User: How does a nanobody grip a surface where acidic side chains lie among small hydrophobic patches, spread over strands and loops? The target is a putative pterin-4-alpha-carbinolamine dehydratase from the Terrabacteria group.

Target: MSDAADKNVLDDEQITEALAELPGWAHTEGALTFTAKCESAEAAIGLFDKIAAAAENANHHPDVLWSYNEITVDLSSHDVGGVTQRDTRLAKTISGLAEAAGAQVYDGQD

Starting nanobody: QVQLVESGGGLVQAGGSLRLSCAASGSISSLHRAGWYRQAPGKQRELVAAILGFRQIVYADSVKGRFTLSRDNAKNTVYLQMNSLKPEDTAVYYCNVLDYREYWGQGTQVTVSS

Modelled complex:
Amino acid sequence: MSDAADKNVLDDEQITEALAELPGWAHTEGALTFTAKCESAEAAIGLFDKIAAAAENANHHPDVLWSYNEITVDLSSHDVGGVTQRDTRLAKTISGLAEAAGAQVYDGQD
Amino acid sequence: QVQLVESGGGLVQAGGSLRLSCAASGSISSLHRAGWYRQAPGKQRELVAAILGFRQIVYADSVKGRFTLSRDNAKNTVYLQMNSLKPEDTAVYYCNVLDYREYWGQGTQVTVSS
């Protein structure tokens, strides 16, 4: 189900509402960013593989940094210059993958 | 080899300020993931503040609004500005960097007297 709404740039209020359901995600400089802390470097590699598969299925790809046992993800819709529902939807999928992997998140409550 | 050298600790009265520095030397590639942890006697080491990946900075709830983390990439240095210090901030503060591996500094003592 793809439509023109998928390319609408979300305003700050819409992003704040979406982030309420996305612990550990933050909105800065036109992107959504998230860091998962895994139990090992090997676990981080495994999580990256699952994130990559989800990105391929969505035809929407994040920037990713791997630092030892942590994976950091940055999502933005470069074709329209902002955050769209494609970004918030994939962010939700990535959160589920991180949770299933037993990863910790940096959400200010841990 | 990477070495992290902390400085700026010491004794200060409650309400005072200190600025911690962590200079990274050697073959570090970036400070994309860097921050500070602290450990008081008899307690577990806890996160104080960290730069996460691209641009996010997180703070422990107990220090939000009082501490500010910043970085100077040209000097390979991370700073922790600590304002409105309280006796419960008394701890050894450790610099932490994730790059090729996890790196830790030797720690710097911060003591806040009432």

Reply: It has to cover those patches while leaving nearby charges either paired or in water. The starting binder's CDR2 loop lies against target Leu65, Asp74 and Tyr106, while CDR1 and CDR3 meet target Glu70. Numbering is sequential along each chain, not by an antibody scheme. All structures and binding effects here are computed predictions, not measurements.

User: Does L98K sacrifice binding strength?

Reply: No, predicted strength improves, and this candidate becomes the current lead. In CDR3, Leu98 only rests against target Glu70. Lysine adds a salt bridge to it, a hydrogen bond to target Asn69 and contact with target Ser67. These gains apparently outweigh the like charge of target Lys37 nearby.

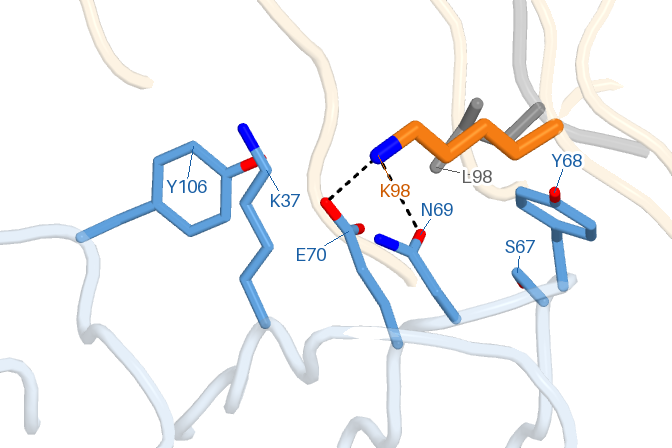
L98K, with the old side chain gray, the new one orange, and target residues including Lys37, Asn69 and Glu70 blue. In every panel, a dashed line is a polar contact in that particular model; a bond that most other predictions lack is treated as absent in the text.

User: Is the R101E candidate worth pursuing for binding?

Reply: No, it is predicted to bind worse, so the lead stands. Either side chain at this CDR3 position only grazes target Tyr68. Binder Phe54 loses contact with target Val73, and binder Lys98 with target Ser67, but nothing at position 101 explains the decline.

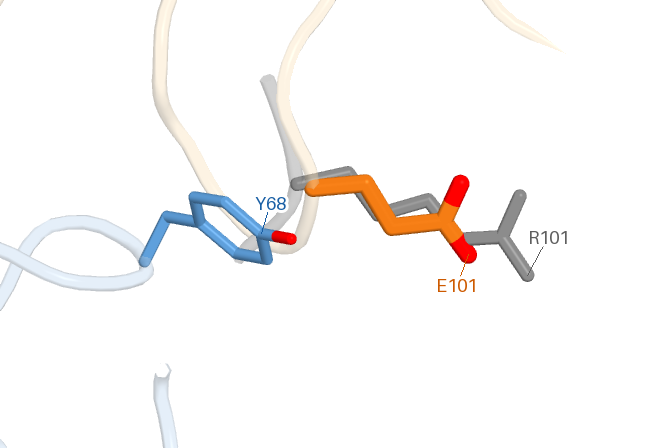
R101E beside target Tyr68.

User: Is Q56R expected to keep, gain or lose binding?

Reply: It is expected to keep about the same binding, and is not adopted. Like Gln56, this CDR2 arginine lies against target Ala26 and Thr33. It also hydrogen-bonds to the target backbone at Gly24, Tyr106 and Gly108, without evident net benefit.

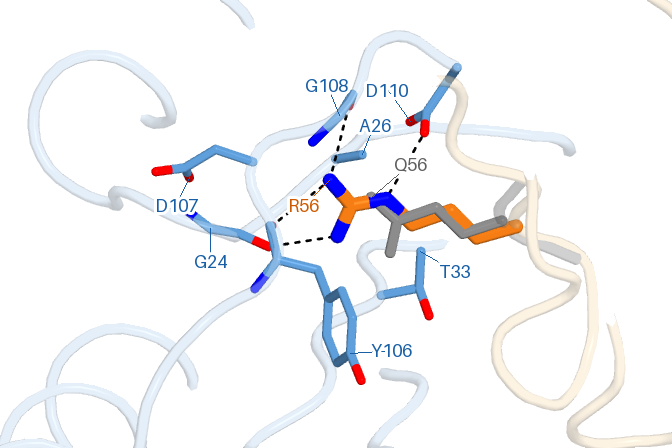
Q56R among target Gly24, Ala26, Thr33, Tyr106 and Gly108.

User: What's the verdict on F54L?

Reply: Unfavourable, with far weaker predicted binding. Binder Phe54 covers target Asp63, Val64 and Leu65, and reaches across to Thr72, Val73 and Asp74. With leucine, the nanobody cannot be placed reliably, suggesting that this patch needs a broad aromatic ring as well as hydrophobicity.

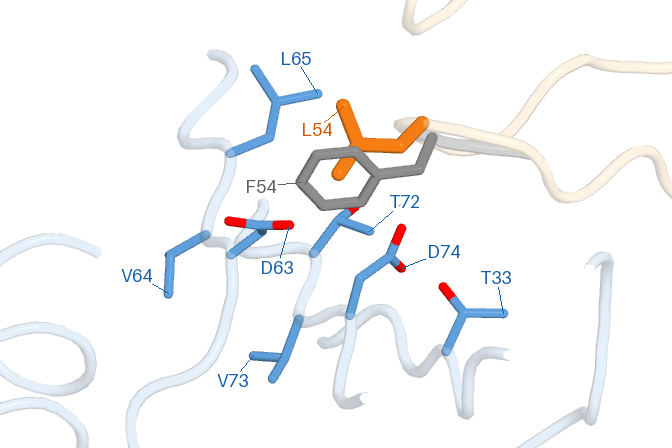
F54L with target residues including Asp63, Leu65, Thr72 and Asp74.

User: Compare R55N+Q56T+D99Y with the current lead: which binds more tightly?

Reply: The lead, by a wide predicted margin. Its Arg55 forms salt bridges with target Glu29 and Asp74, its Gln56 touches target Ala26 and Thr33, and its Asp99 shares a backbone hydrogen bond with target Tyr68. The candidate has no dependable bound arrangement. Losing the bridges is a plausible cause, but the three substitutions are not separated.

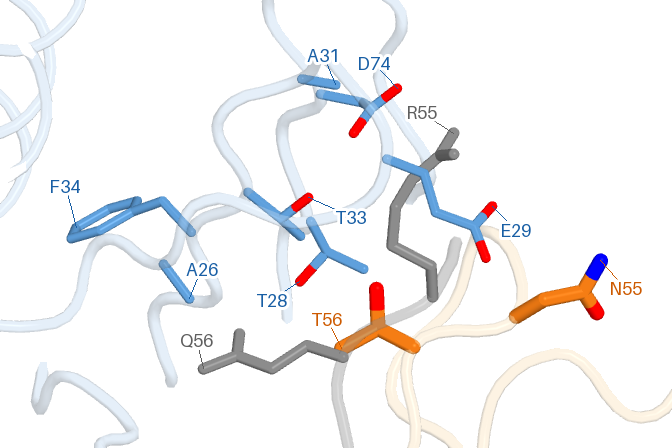
R55N and Q56T near target Ala26, Glu29, Thr33 and Asp74.

User: Does F54W+Q56R+R101E give up binding strength?

Reply: No, modelled binding improves, and all three enter the lead. Binder Trp54 keeps the contacts with target Asp63, Val64, Leu65 and Asp74, though not Thr72 or Val73. Binder Arg56 forms a salt bridge with target Asp110, and neighbouring Arg55 gains a hydrogen bond to the backbone of target Glu29. Binder Glu101 only skims target Tyr68. Since Q56R alone looks neutral and R101E harmful, tryptophan is a plausible contributor, but the substitutions may depend on one another.

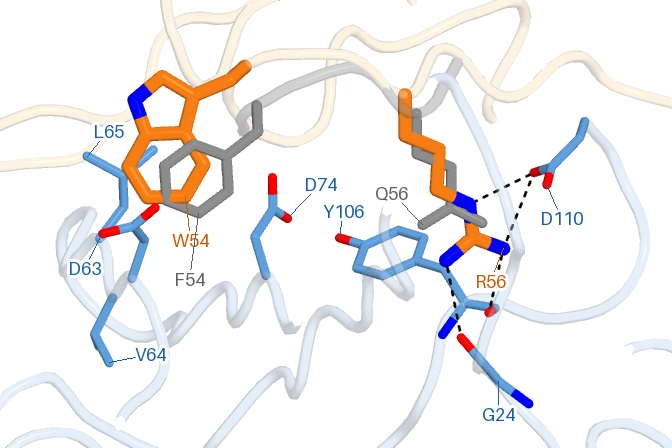
F54W and Q56R with target residues including Gly24, Leu65, Asp74 and Asp110.

User: Should Y59D keep, gain or lose binding?

Reply: It is expected to lose a great deal. Tyr59 in CDR2 makes a backbone-to-backbone hydrogen bond with target Gln109, whereas aspartate holds no lasting contact. Binder Arg55 also loses its backbone bond to target Glu29. The new side chain may shift the binder's backbone or be repelled by this acidic end of the target.

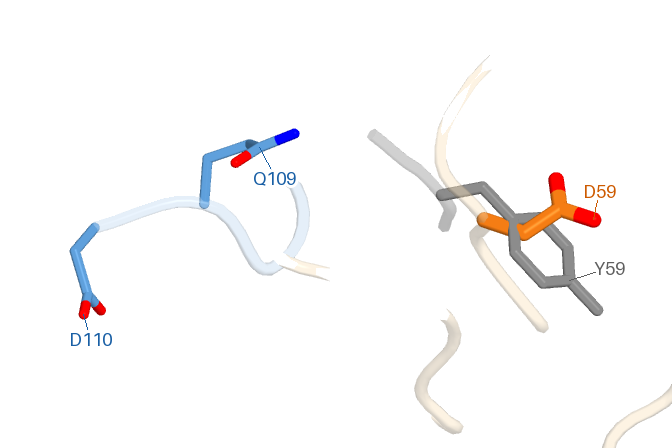
Y59D beside target Gln109 and Asp110.

User: What's the verdict on H32N?

Reply: Favourable: predicted binding improves, and Asn32 joins the lead. In CDR1, His32 sits against target Leu65, which the smaller asparagine hardly reaches. No new interaction appears, so the contacts leave the gain unexplained.

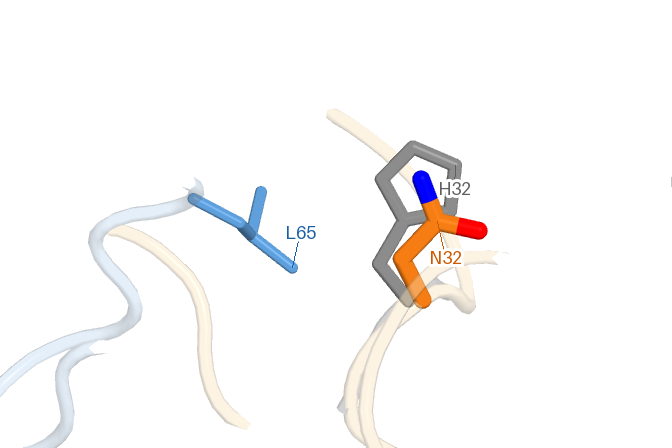
H32N beside target Leu65.

User: Which binds more tightly, R33I+R55K+Y100W or the current lead?

Reply: The lead is predicted to be far tighter. Its Arg33 pairs with target Glu70 and hydrogen-bonds to target Tyr106, neither of which isoleucine can do. Lysine keeps binder Arg55's charge but lacks its forked hydrogen-bonding group, while binder Tyr100 has little target contact to lose. The candidate's placement is uncertain, and no single substitution can be blamed.

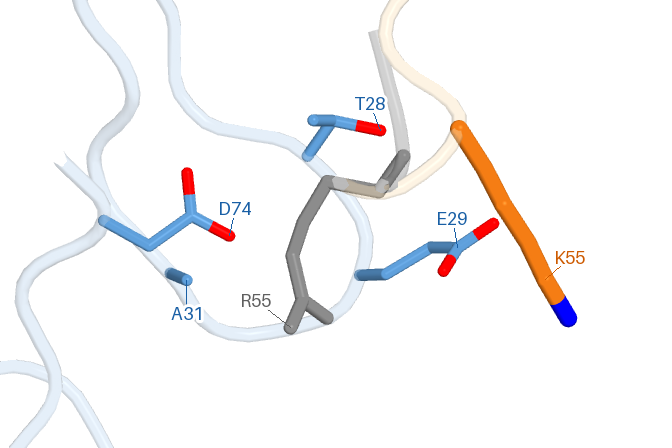
R55K, overlaid on the earlier design's pose, near target Thr28, Glu29, Ala31 and Asp74.

User: Is R55G worth pursuing?

Reply: No, predicted binding is far worse, and no convincing complex emerges. Glycine removes the side chain that links target Glu29 and Asp74 and lies along target Thr28 and Ala31. That arginine probably anchors CDR2, although glycine may also loosen the loop.

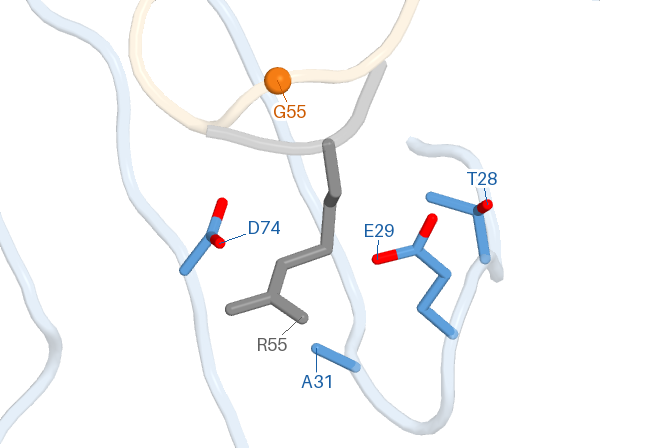
R55G, overlaid on the earlier design's pose, with target Thr28, Glu29, Ala31 and Asp74.

User: Does L52Q+W54R+E102V sacrifice binding strength?

Reply: Yes, the predicted loss is large. In the lead, Leu52 meets target Tyr106, Trp54 covers the patch around target Leu65, and Glu102 leans on target Tyr68. The candidate finds no reliable position. Making two hydrophobic CDR2 residues polar could account for that, though the CDR3 substitution may contribute.

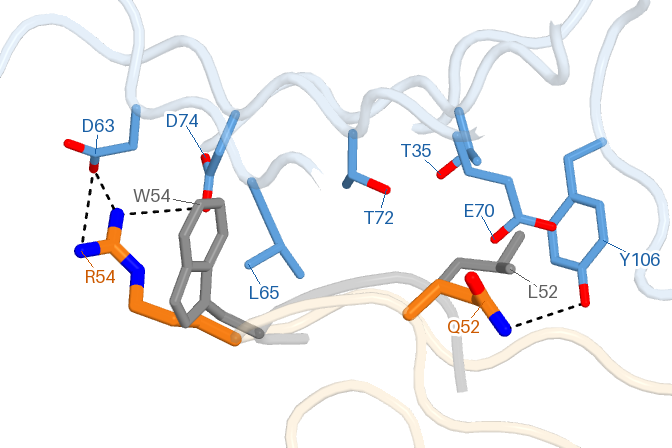
W54R and L52Q with target residues including Leu65, Asp74 and Tyr106.

User: Is K98G a candidate to pursue for binding?

Reply: No, it is expected to bind far worse, and its bound geometry is unresolved. Glycine cannot replace lysine's salt bridge to target Glu70 or its reach toward target Ser67 and Asn69. It may also make CDR3 more mobile.

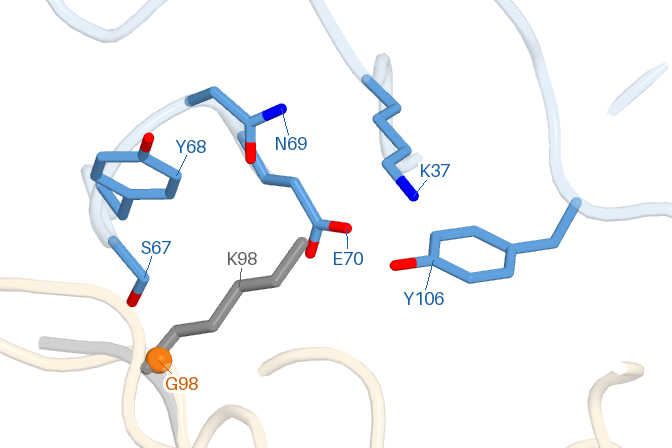
K98G near target Lys37, Ser67, Asn69 and Glu70.

User: Would G53Q+V58L+Y59T keep, gain or lose binding?

Reply: It is predicted to lose heavily, with no trustworthy fit. In the lead's CDR2, Gly53 brushes target Leu65 and Thr72, Val58 rests on target Gly108, and Tyr59 bonds to the backbone of target Gln109. Larger residues at 53 and 58 might crowd the interface, or threonine might disturb that bond. Their effects cannot be told apart.

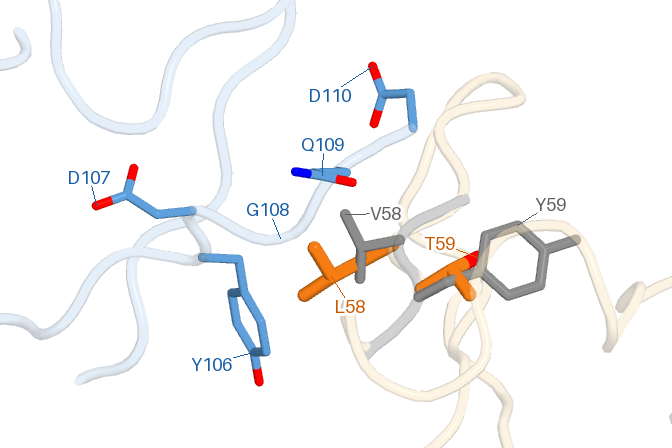
V58L and Y59T, overlaid on the earlier design's pose, beside target Tyr106 through Asp110.

User: What's the verdict on K98E?

Reply: Unfavourable: computed binding is far weaker, and the complex is poorly defined. The substitution puts a negative charge where binder Lys98 pairs with target Glu70. Together with the leucine and glycine results, this suggests that complementing Glu70 matters more than complementing target Lys37.

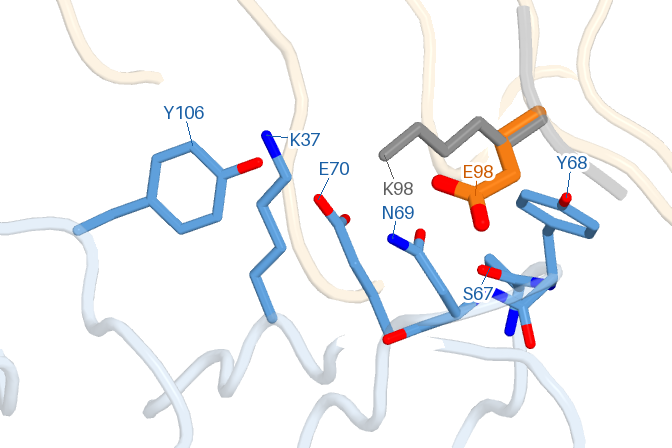
K98E, overlaid on the earlier design's pose, near target Lys37, Asn69 and Glu70.

User: Compare W54F with the current lead: which holds the target more tightly?

Reply: The lead, by a large computed margin. Phenylalanine covers the same patch and even regains target Thr72. However, three binder links disappear: Arg55 to the backbone of target Glu29, Arg56 to target Asp110, and Tyr59 to target Gln109. This reversion isolates tryptophan's value in the current lead, perhaps because its larger ring seats the whole loop better.

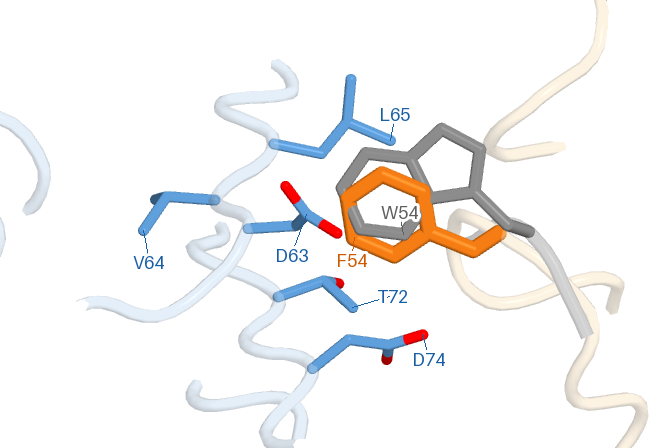
W54F against target Asp63, Val64, Leu65, Thr72 and Asp74.

User: Does L52Y cost binding strength?

Reply: Yes, the predicted cost is large. Tyrosine keeps leucine's contact with target Tyr106 and adds target Thr35. Yet binder Arg33 loses its packing against target Glu70 and its hydrogen bond to Tyr106, and binder Arg56 loses its bridge to target Asp110. The ring may displace its neighbours.

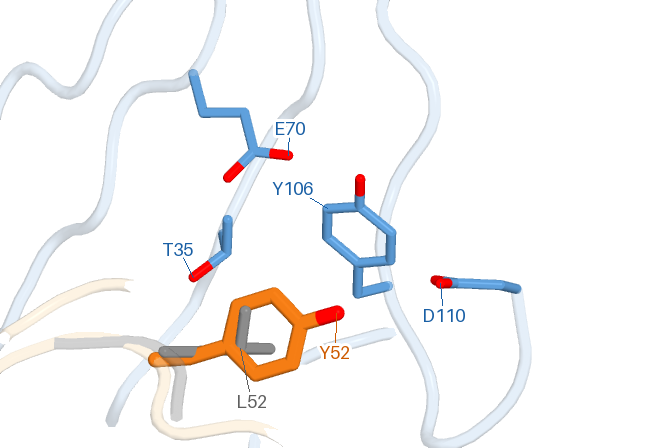
L52Y with target Thr35, Glu70, Tyr106 and Asp110.

User: Is R33N+L52Q+Y100S worth pursuing?

Reply: No, modelled binding is far worse, with no settled orientation. The binder gives up Arg33's charge beside target Glu70, Leu52's nonpolar surface against target Tyr106, and Tyr100's marginal touch on target Tyr68. The first two seem likelier causes, but neither is isolated.

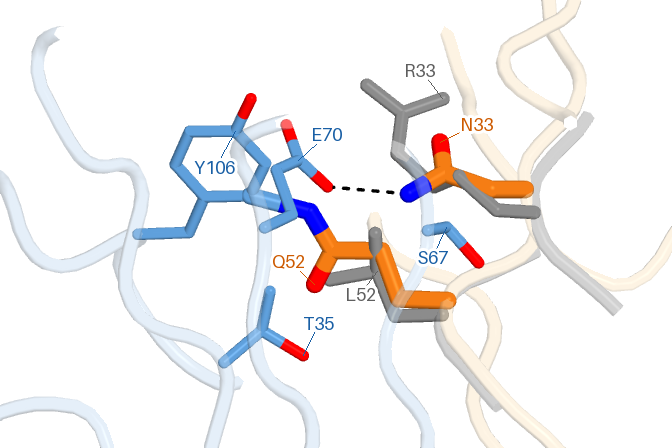
R33N and L52Q near target Thr35, Ser67, Glu70 and Tyr106.

User: Is L52F expected to keep, gain or lose binding?

Reply: A large loss is expected. Like tyrosine, phenylalanine keeps target Tyr106 and adds Thr35. Meanwhile, binder Arg56 loses its bridge to target Asp110, and binder Tyr59 its bond to target Gln109. Both rings fare badly, which points to bulk or shape more than to tyrosine's hydroxyl.

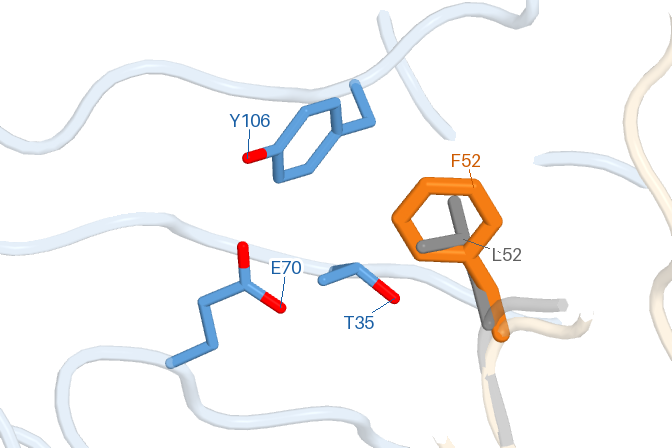
L52F with target Thr35, Glu70 and Tyr106.

User: What's the verdict on Y100L?

Reply: Neutral: predicted binding is about the same, so the lead keeps Tyr100. Either residue scarcely reaches target Tyr68. Binder Arg56's bridge to target Asp110 disappears here too, so its loss alone probably does not explain the other declines.

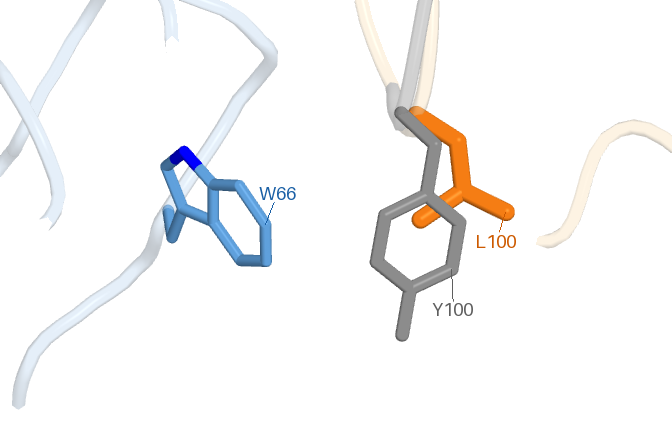
Y100L near target Trp66.

User: Which design comes out best, and what does this target want from a binder?

Reply: The best carries H32N+F54W+Q56R+L98K+R101E. It is predicted to bind far better than the start, with moderate confidence in its interface.

Final nanobody: QVQLVESGGGLVQAGGSLRLSCAASGSISSLNRAGWYRQAPGKQRELVAAILGWRRIVYADSVKGRFTLSRDNAKNTVYLQMNSLKPEDTAVYYCNVKDYEEYWGQGTQVTVSS

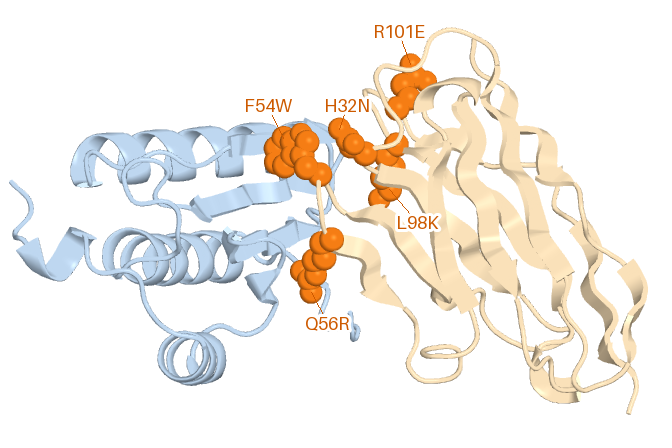
The final complex, with the target pale blue, the binder pale orange, and side chains that differ from the start as orange spheres.

The predictions favour a broad aromatic residue flanked by well-placed positive charges. Binder Trp54 covers the patch around target Leu65, binder Arg55 links target Glu29 and Asp74, and binder Lys98 pairs with target Glu70. Binder Arg33 shares that glutamate, though it is changed only in combinations.

Elsewhere on the binder, they favour leucine at 52, tyrosine over aspartate at 59, and asparagine over histidine at 32. Position 100 tolerates leucine, and neither Arg56 nor Glu101 shows a benefit alone. They disfavour aromatic rings at 52, smaller side chains at 54, glycine at 55 or 98, and negative charge at 59 or 98.